Researcher: The target is the alginate O-acetyltransferase AlgF from Rhodobacterales: MTRFPTFLSCALICAALPALAQDNQLYQDPADPDASFVRIVAPDETLAVVAGKTFDAVEGGMTPYVMVMAGPVSVAVGDLAGEGEIEPASFYTFVRGVDGGLHMVQDAITNSPAQADLVFYNLSDLPLVDLFVPSVNAMAMEEIAQNTSRQVTLKAPLTLDFEIRDDSATLASVTALKMRRRAGATVIFSGSAGNYSAYSAENLYAN

The starting binder is a nanobody: DVQLQASGGGSVQAGGSLRLSCVASQNIVDADQMGWYRQVPGSQRERVALIANDFIAYAGSVEGRFTISRDNAKNSIYLQMNNLKPEDSAVYYCRADLGGEYWGQGTQVTVSS

Predicted complex (target, then binder):
């Protein structure tokens, strides 16, 4: 009378980390090399439509980038509608400035495998502002015009604080912004009449 | 009185490389920031690269092709320029912030197609 103890006792090491899947998604190129991308940045709005895709409860007023074909695109946010002509392999943001208008801006995204894109929008009533890095006492960007974007690439990865400045005056700040290779990040400066704010987030893409 | 001497410019065909050097007359170890700028006649001077300690930033148009570095022992900064394009043709100026803003005299880079 021989009993075999059946020890099917060990859980397999099935804890493959989803971080590898996230890293693969971040490093992958778009399926179409001519694909373009469109988003909306509208700080006071929570509902946006980008090329027929609806986003609600949008944090910071920034949607993900939506993949589009070259040619005409339509967007909507709040009570505004916008249309633009999209070039191949390009990035665009429709921004709602302090003038209440919707402006189409072409973004200089590189998606560098070795560096991070840092994109800045001046959506305030100030004609020019600077983006300052206090930890190294250096200007990441200078004289950023209203209703436009400015981009630089940074040696990455890194985490930095930023100050939005008018000459020597600090108007708003961003703390602990993570910037990873390929992923890129955005800083949005908005407001009027001395009441200013900043929002920052990593750039996201809609599936 | 801080003087910056830029050198290393020249003519090169597209796809070529150049290395620019900028030598300061004073110790640069305490510089707040140092950088390279370029200017085409009739245009505004634009920043190409910045170095401030471990913070390094580039214009998107030169990403992956240009590398800024510094050698404090030689009071120098460098710009290694690879895979040069005709649109990189300009006068290149070094800048150092050493309690005040100082500029080199410039060095011409010409890239032919």
């Amino acid at each position: 009378m021989t009993r075999f103890p059946t020890f099917l006792s060990c859980a397999l090491i099935c804890a493959a980390l989803p971080a590898l899947a996230q890293d693969n998604q971040l490093y992958q190129d778009p399926a179409d090399p001519d694909a373009s991308f469109v988003r909306i940045v509208a700080p006071d709005e929570t509902l946006a439509v980008v090329a027929g895709k609806t986003f609600d409860a949008v944090e910071g007023g920034m949607t993900p980038y939506v993949m589009v074909m070259a040619g005409p695109v339509s967007v909507a946010v709040g009570d505004l509608a916008g249309e633009g002509e999209i070039e191949p392999a390009s990035f665009y943001t429709f921004v709602r400035g302090v003038d209440g208008g919707l402006h189409m801006v072409q973004d200089a995204i590189t998606n560098s495998p070795a560096q991070a894109d840092l994109v800045f929008y001046n959506l305030s009533d100030l004609p020019l502002v600077d983006l300052f890095v206090p930890s190294v006492n250096a200007m990441a960007m200078e004289e950023i015009a209203q209703n436009t974007s400015r981009q630089v690439t940074l040696k990455a990865p890194l985490t930095l604080d930023f100050e939005i400045r008018d000459d020597s005056a600090t108007l708003a700040s961003v703390t602990a912004l993570k910037m990873r290779r390929r992923a890129g990040a955005t800083v949005i400066f908005s407001g009027s009449a001395g009441n200013y704010s900043a929002y920052s987030a990593e750039n996201l893409y809609a599936n | 009185d801080v003087q910056l001497q830029a050198s290393g410019g020249g003519s090169v065909q597209a796809g070529g490389s150049l290395r620019l050097s900028c030598v300061a007359s004073q110790n640069i170890v305490d510089a707040d920031q140092m950088g390279w700028y370029r200017q085409v006649p009739g245009s505004q001077r634009e920043r190409v690269a910045l170095i401030a300690n471990d913070f390094i930033a580039y214009a998107g148009s030169v990403e992956g092709r240009f590398t800024i570095s510094r050698d404090n022992a030689k009071n120098s900064i460098y710009l290694q320029m690879n895979n040069l394009k005709p649109e990189d043709s300009a006068v290149y100026y070094c800048r150092a912030d050493l309690g005040g803003e100082y500029w080199g005299q410039g060095t011409q880079v010409t890239v032919s197609s």

Where does it sit?

Modeller: On a site of strands and loops, with a hydrophobic patch formed by target Val133, Val136, Ala140, Leu154 and Leu160. The binder's CDR2 covers the patch and pairs with the neighboring backbone. All structures and binding outcomes here are computed, not measured. Numbering is sequential along each chain.

Researcher: The first step makes binder substitutions I56G, Y58V and R95F. Ile56 and Tyr58 form backbone hydrogen bonds with target Lys155 and Thr153 and rest against Lys155 and Gln115, respectively. Arg95, in CDR3, grazes target Glu142. What happens?

Modeller: The combination is predicted to impair binding severely, and no reliable pose emerges. Smaller side chains and a flexible glycine may loosen the backbone pairing, though no substitution is isolated.

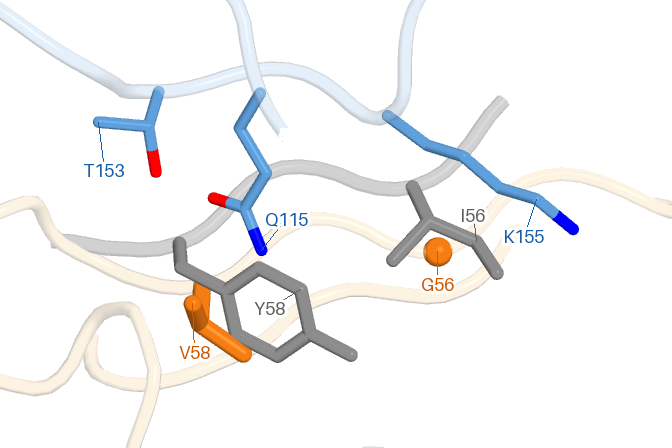
Y58V and I56G, with old side chains gray, new ones orange, and target Gln115, Thr153 and Lys155 blue. Throughout, dashed lines are the polar contacts of just the one model drawn; the description keeps to bonds found in a majority of the models.

Researcher: What about L50I and F55I in CDR2? Leu50 brushes target Ala138 and Met139, while Phe55 contacts all five patch residues.

Modeller: They are computed to be strongly unfavorable, with no trustworthy placement. Isoleucine is hydrophobic, but may not span the patch as a flat ring does.

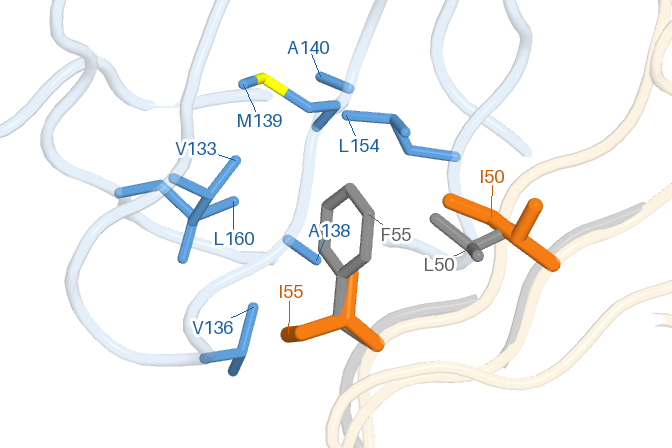
F55I and L50I near target Val133, Val136, Met139 and Leu154.

Researcher: Next come A57E and Y58R. Ala57 lightly touches target Thr153 and Leu154, and Tyr58 pairs with Thr153.

Modeller: This is predicted to impair binding, and the nanobody docks differently. Glu57 meets target Leu80 and hydrogen-bonds to the Leu102 backbone, while Arg58 pairs with the backbone of target Ala81. The new charges may suit the original site poorly.

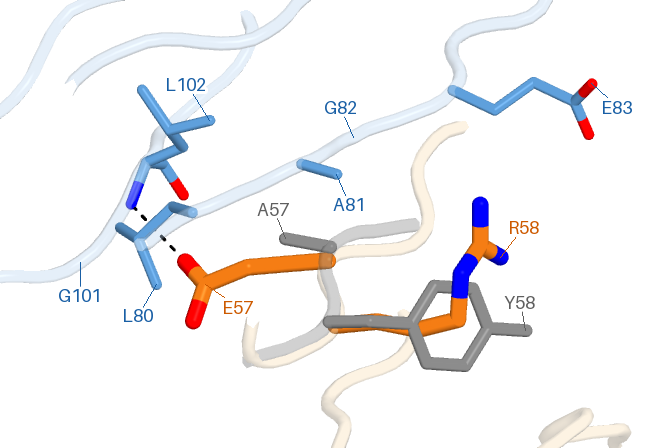
A57E and Y58R with target Leu80, Ala81 and Leu102.

Researcher: And Q33M in CDR1 with L50W? Both old residues skim target Ala138 and Met139.

Modeller: A large impairment is predicted, without a dependable pose. Tryptophan may be too bulky here, although methionine could contribute.

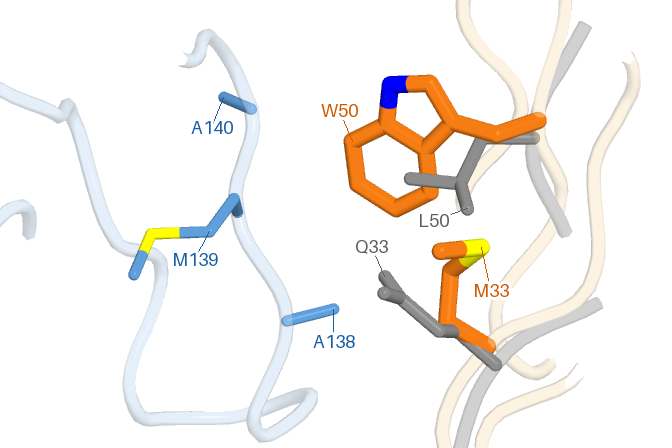
L50W and Q33M beside target Ala138, Met139 and Ala140.

Researcher: How do F55W and I56V fare, changing the ring on the patch and the residue against target Lys155?

Modeller: Together they are computed to be highly unfavorable, and the placement is uncertain. Perhaps the larger ring does not fit, or valine supports the pairing less well.

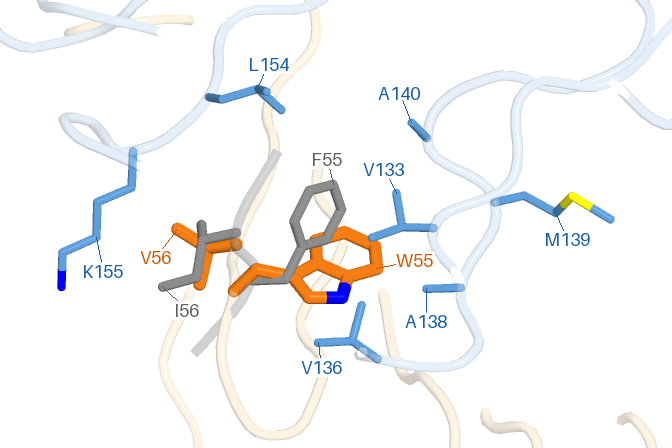
F55W and I56V with target Val136, Leu154 and Lys155.

Researcher: Y58M and R95N replace the ring against target Gln115 and the charge near target Glu142. What follows?

Modeller: They are predicted to impair binding greatly, leaving no credible complex. Lost aromatic packing or lost charge attraction could be responsible. The starting design remains the reference.

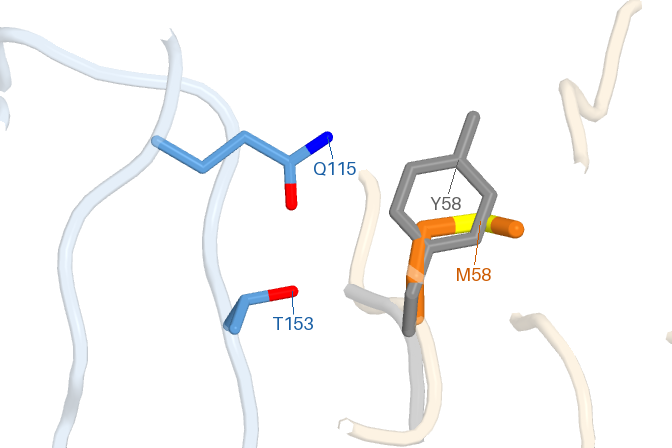
Y58M beside target Gln115 and Thr153.

Researcher: What of D30S in CDR1 and N53S in CDR2? Neither old residue contacts the target consistently.

Modeller: This pair is predicted to improve binding, and the variant becomes the reference. Neither serine makes a lasting contact, so direct contacts do not explain the gain.

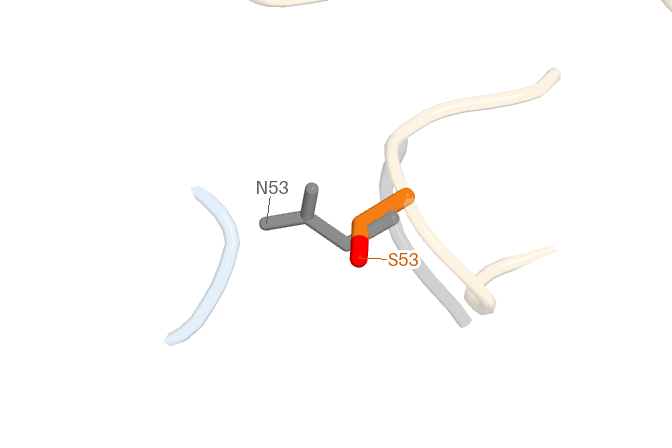
Close-up of N53S in the binder.

Researcher: On that background, L50A and F55Y alter the light contact with target Ala138 and Met139 and the ring on the patch.

Modeller: That step is computed to be very unfavorable, with no settled pose. Alanine may remove support beside the interface, but this pair cannot separate that from the added hydroxyl.

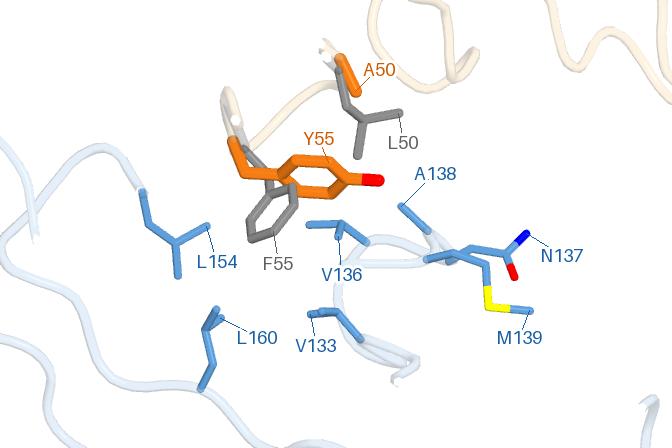
F55Y and L50A near target Val136, Ala138, Met139 and Leu154.

Researcher: Consider F55H, I56V and R95K. In the reference, Phe55 covers the patch, Ile56 pairs with target Lys155, and Arg95 now forms a salt bridge with target Glu142.

Modeller: The three are predicted to impair binding sharply, and their contacts cannot be assigned reliably. Histidine's smaller, more polar ring plausibly matches the patch poorly.

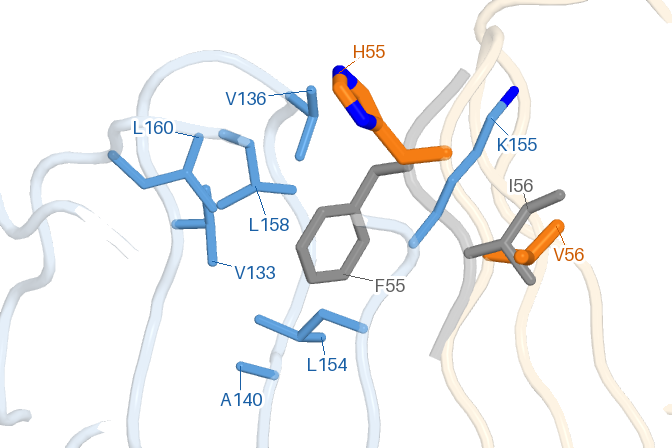
F55H and I56V with target Val133, Leu154, Lys155 and Leu160.

Researcher: What about S30D, S53D and, in CDR3, E101L? None of these positions has a persistent target contact.

Modeller: The computed effect is about neutral, so the reference stays. The new residues also make no regular contact, which may explain the tolerance.

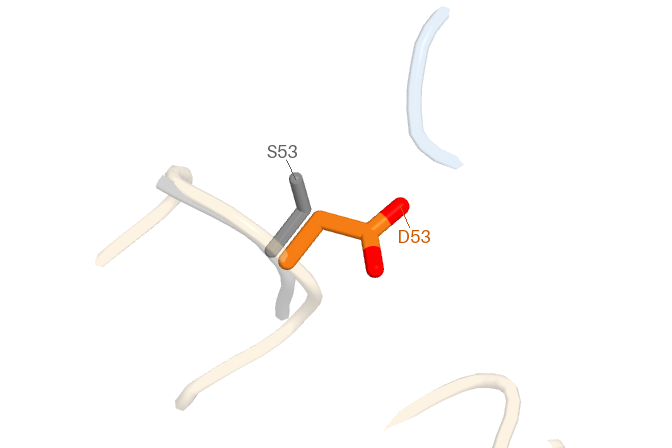
Close-up of S53D in the binder.

Researcher: Now F55Y comes with A59V. Phe55 lies on the patch, and Ala59 just reaches target Gln151.

Modeller: Predicted binding is essentially unchanged, and neither substitution is kept. Tyr55 covers the same five residues, while Val59 has no stable contact. Binder Ile56 gains packing against target Lys155, and binder Tyr37 loses its hydrogen bond to target Glu142. Tyrosine seems acceptable, which points toward L50A in the earlier pair.

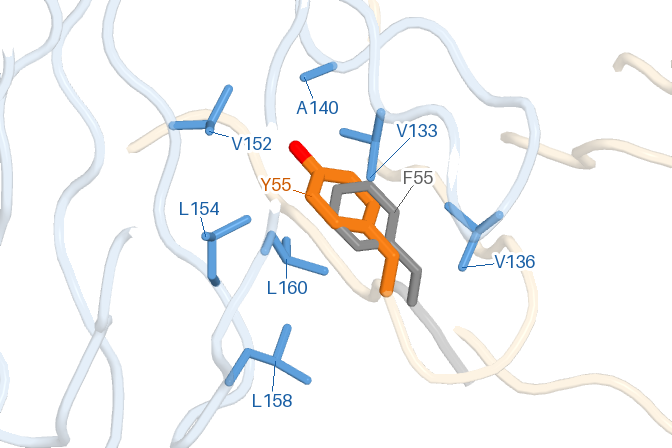
F55Y among target Val133, Val136, Ala140, Leu154 and Leu160.

Researcher: And I56Y with R95K, at the backbone bond to target Lys155 and the salt bridge to target Glu142?

Modeller: They are computed to be roughly neutral, leaving the reference in place. Tyr56 only brushes target Thr153, Leu154 and Lys155. Lys95 keeps the salt bridge, suggesting that either positive side chain can serve.

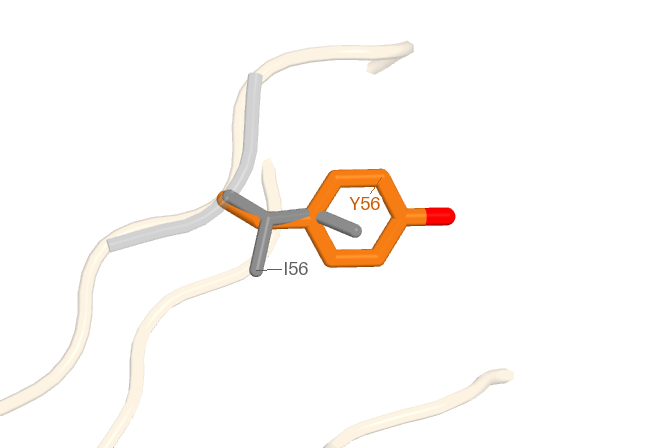
Close-up of I56Y in the binder.

Researcher: Next are Q33I, F55Y and Y58S. Gln33 sits against target Ala138 and hydrogen-bonds to the Met139 backbone. Phe55 covers the patch, and Tyr58 engages target Gln115 and Thr153.

Modeller: This set is predicted to impair binding heavily, with no convincing pose. Since Tyr55 can be tolerated, suspicion falls on Ile33 or the missing Tyr58 ring.

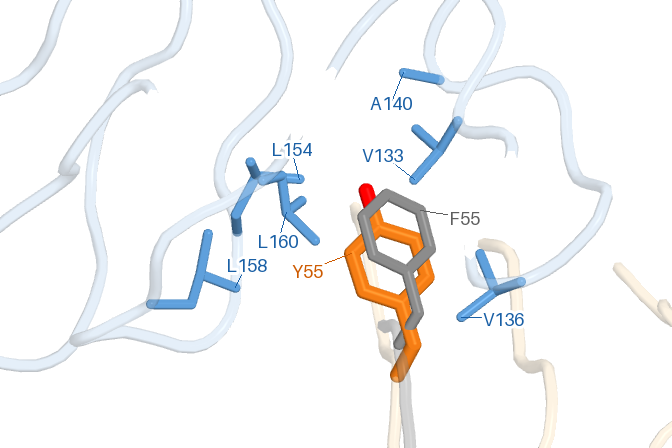
F55Y near target Val133, Val136, Leu154 and Leu160.

Researcher: What about Q33P, L98I and E101V? Gln33 has those same contacts, while Leu98 and Glu101 in CDR3 have no steady partner.

Modeller: The step is computed to be favorable and gives the new reference. Pro33 rests on target Ala138 without the Met139 bond, and Ile98 and Val101 make no consistent contact. Binder Ile56 gains packing on target Lys155, while binder Tyr37 and Gly60 lose hydrogen bonds to target Glu142 and Gln151. Proline might stiffen CDR1, but the contacts give no clear explanation, and no single substitution can take the credit.

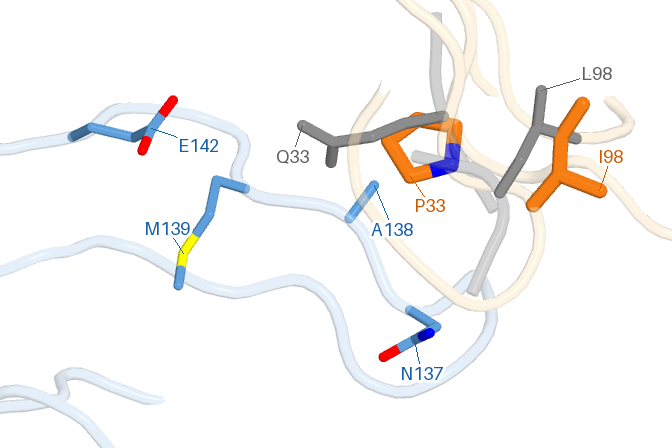
Q33P and L98I with target Asn137, Ala138, Met139 and Glu142.

Researcher: D32Y and D97E change CDR1 and CDR3 aspartates that lack sustained target contacts. What is the result?

Modeller: They are predicted to impair binding drastically, and the pose becomes unreliable. Direct contacts do not account for this; altered loop shape might.

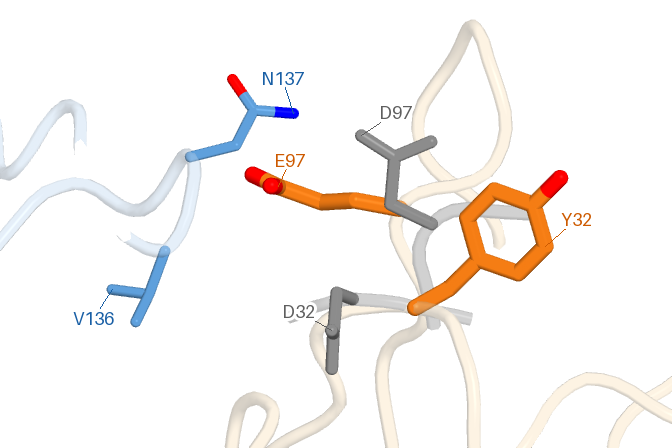
D32Y and D97E near target Val136 and Asn137.

Researcher: And A57E with Y58H? Ala57 grazes target Thr153 and Leu154, and Tyr58 still meets target Gln115 and Thr153.

Modeller: The pair is computed to be strongly unfavorable, without a well-defined placement. A charge beside target Leu154, or a smaller ring, may disturb the backbone pairing.

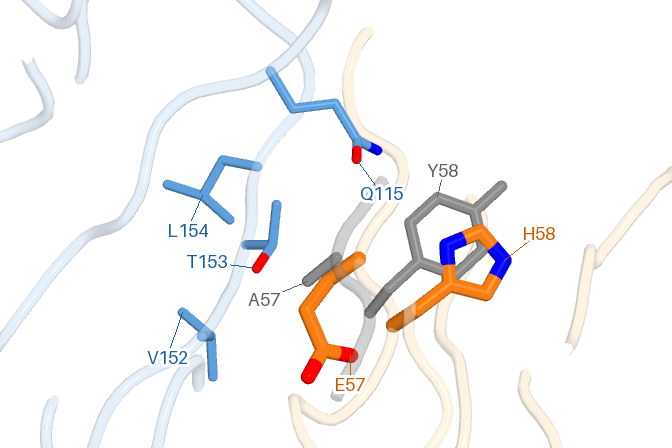
Y58H and A57E with target Gln115, Val152, Thr153 and Leu154.

Researcher: Which design is best overall?

Modeller: The one carrying D30S, Q33P, N53S, L98I and E101V. Together these are predicted to improve binding greatly over the start, with moderate confidence in the interface: DVQLQASGGGSVQAGGSLRLSCVASQNIVSADPMGWYRQVPGSQRERVALIASDFIAYAGSVEGRFTISRDNAKNSIYLQMNNLKPEDSAVYYCRADIGGVYWGQGTQVTVSS

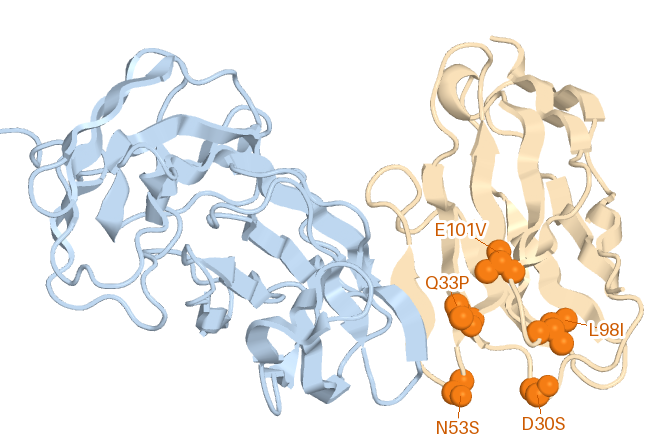
The whole final complex, with the target pale blue, the binder pale orange, and side chains that differ from the start as orange spheres.

Researcher: What does this target want from a binder?

Modeller: The predictions favor phenylalanine or tyrosine at binder position 55 on the hydrophobic patch, with Ile56 and Tyr58 pairing along target Lys155 and Thr153, although position 56 also tolerates tyrosine. They favor a positive side chain at binder position 95, facing target Glu142. Around this core, binder Pro33 and Ala52 lie against target Ala138 and Val136. In the framework, Arg47 hydrogen-bonds to the backbone of target Met139 and Ala140, and Glu63 to target Ser112.

The predicted gains come from peripheral substitutions that leave the core residues in place. The predictions argue against replacing binder Leu50 or Tyr58, putting glutamate at 57, using isoleucine, tryptophan or histidine at 55, shrinking Ile56, removing the charge at 95, or combining D32Y with D97E. Each warning rests on combined substitutions, so individual blame remains uncertain.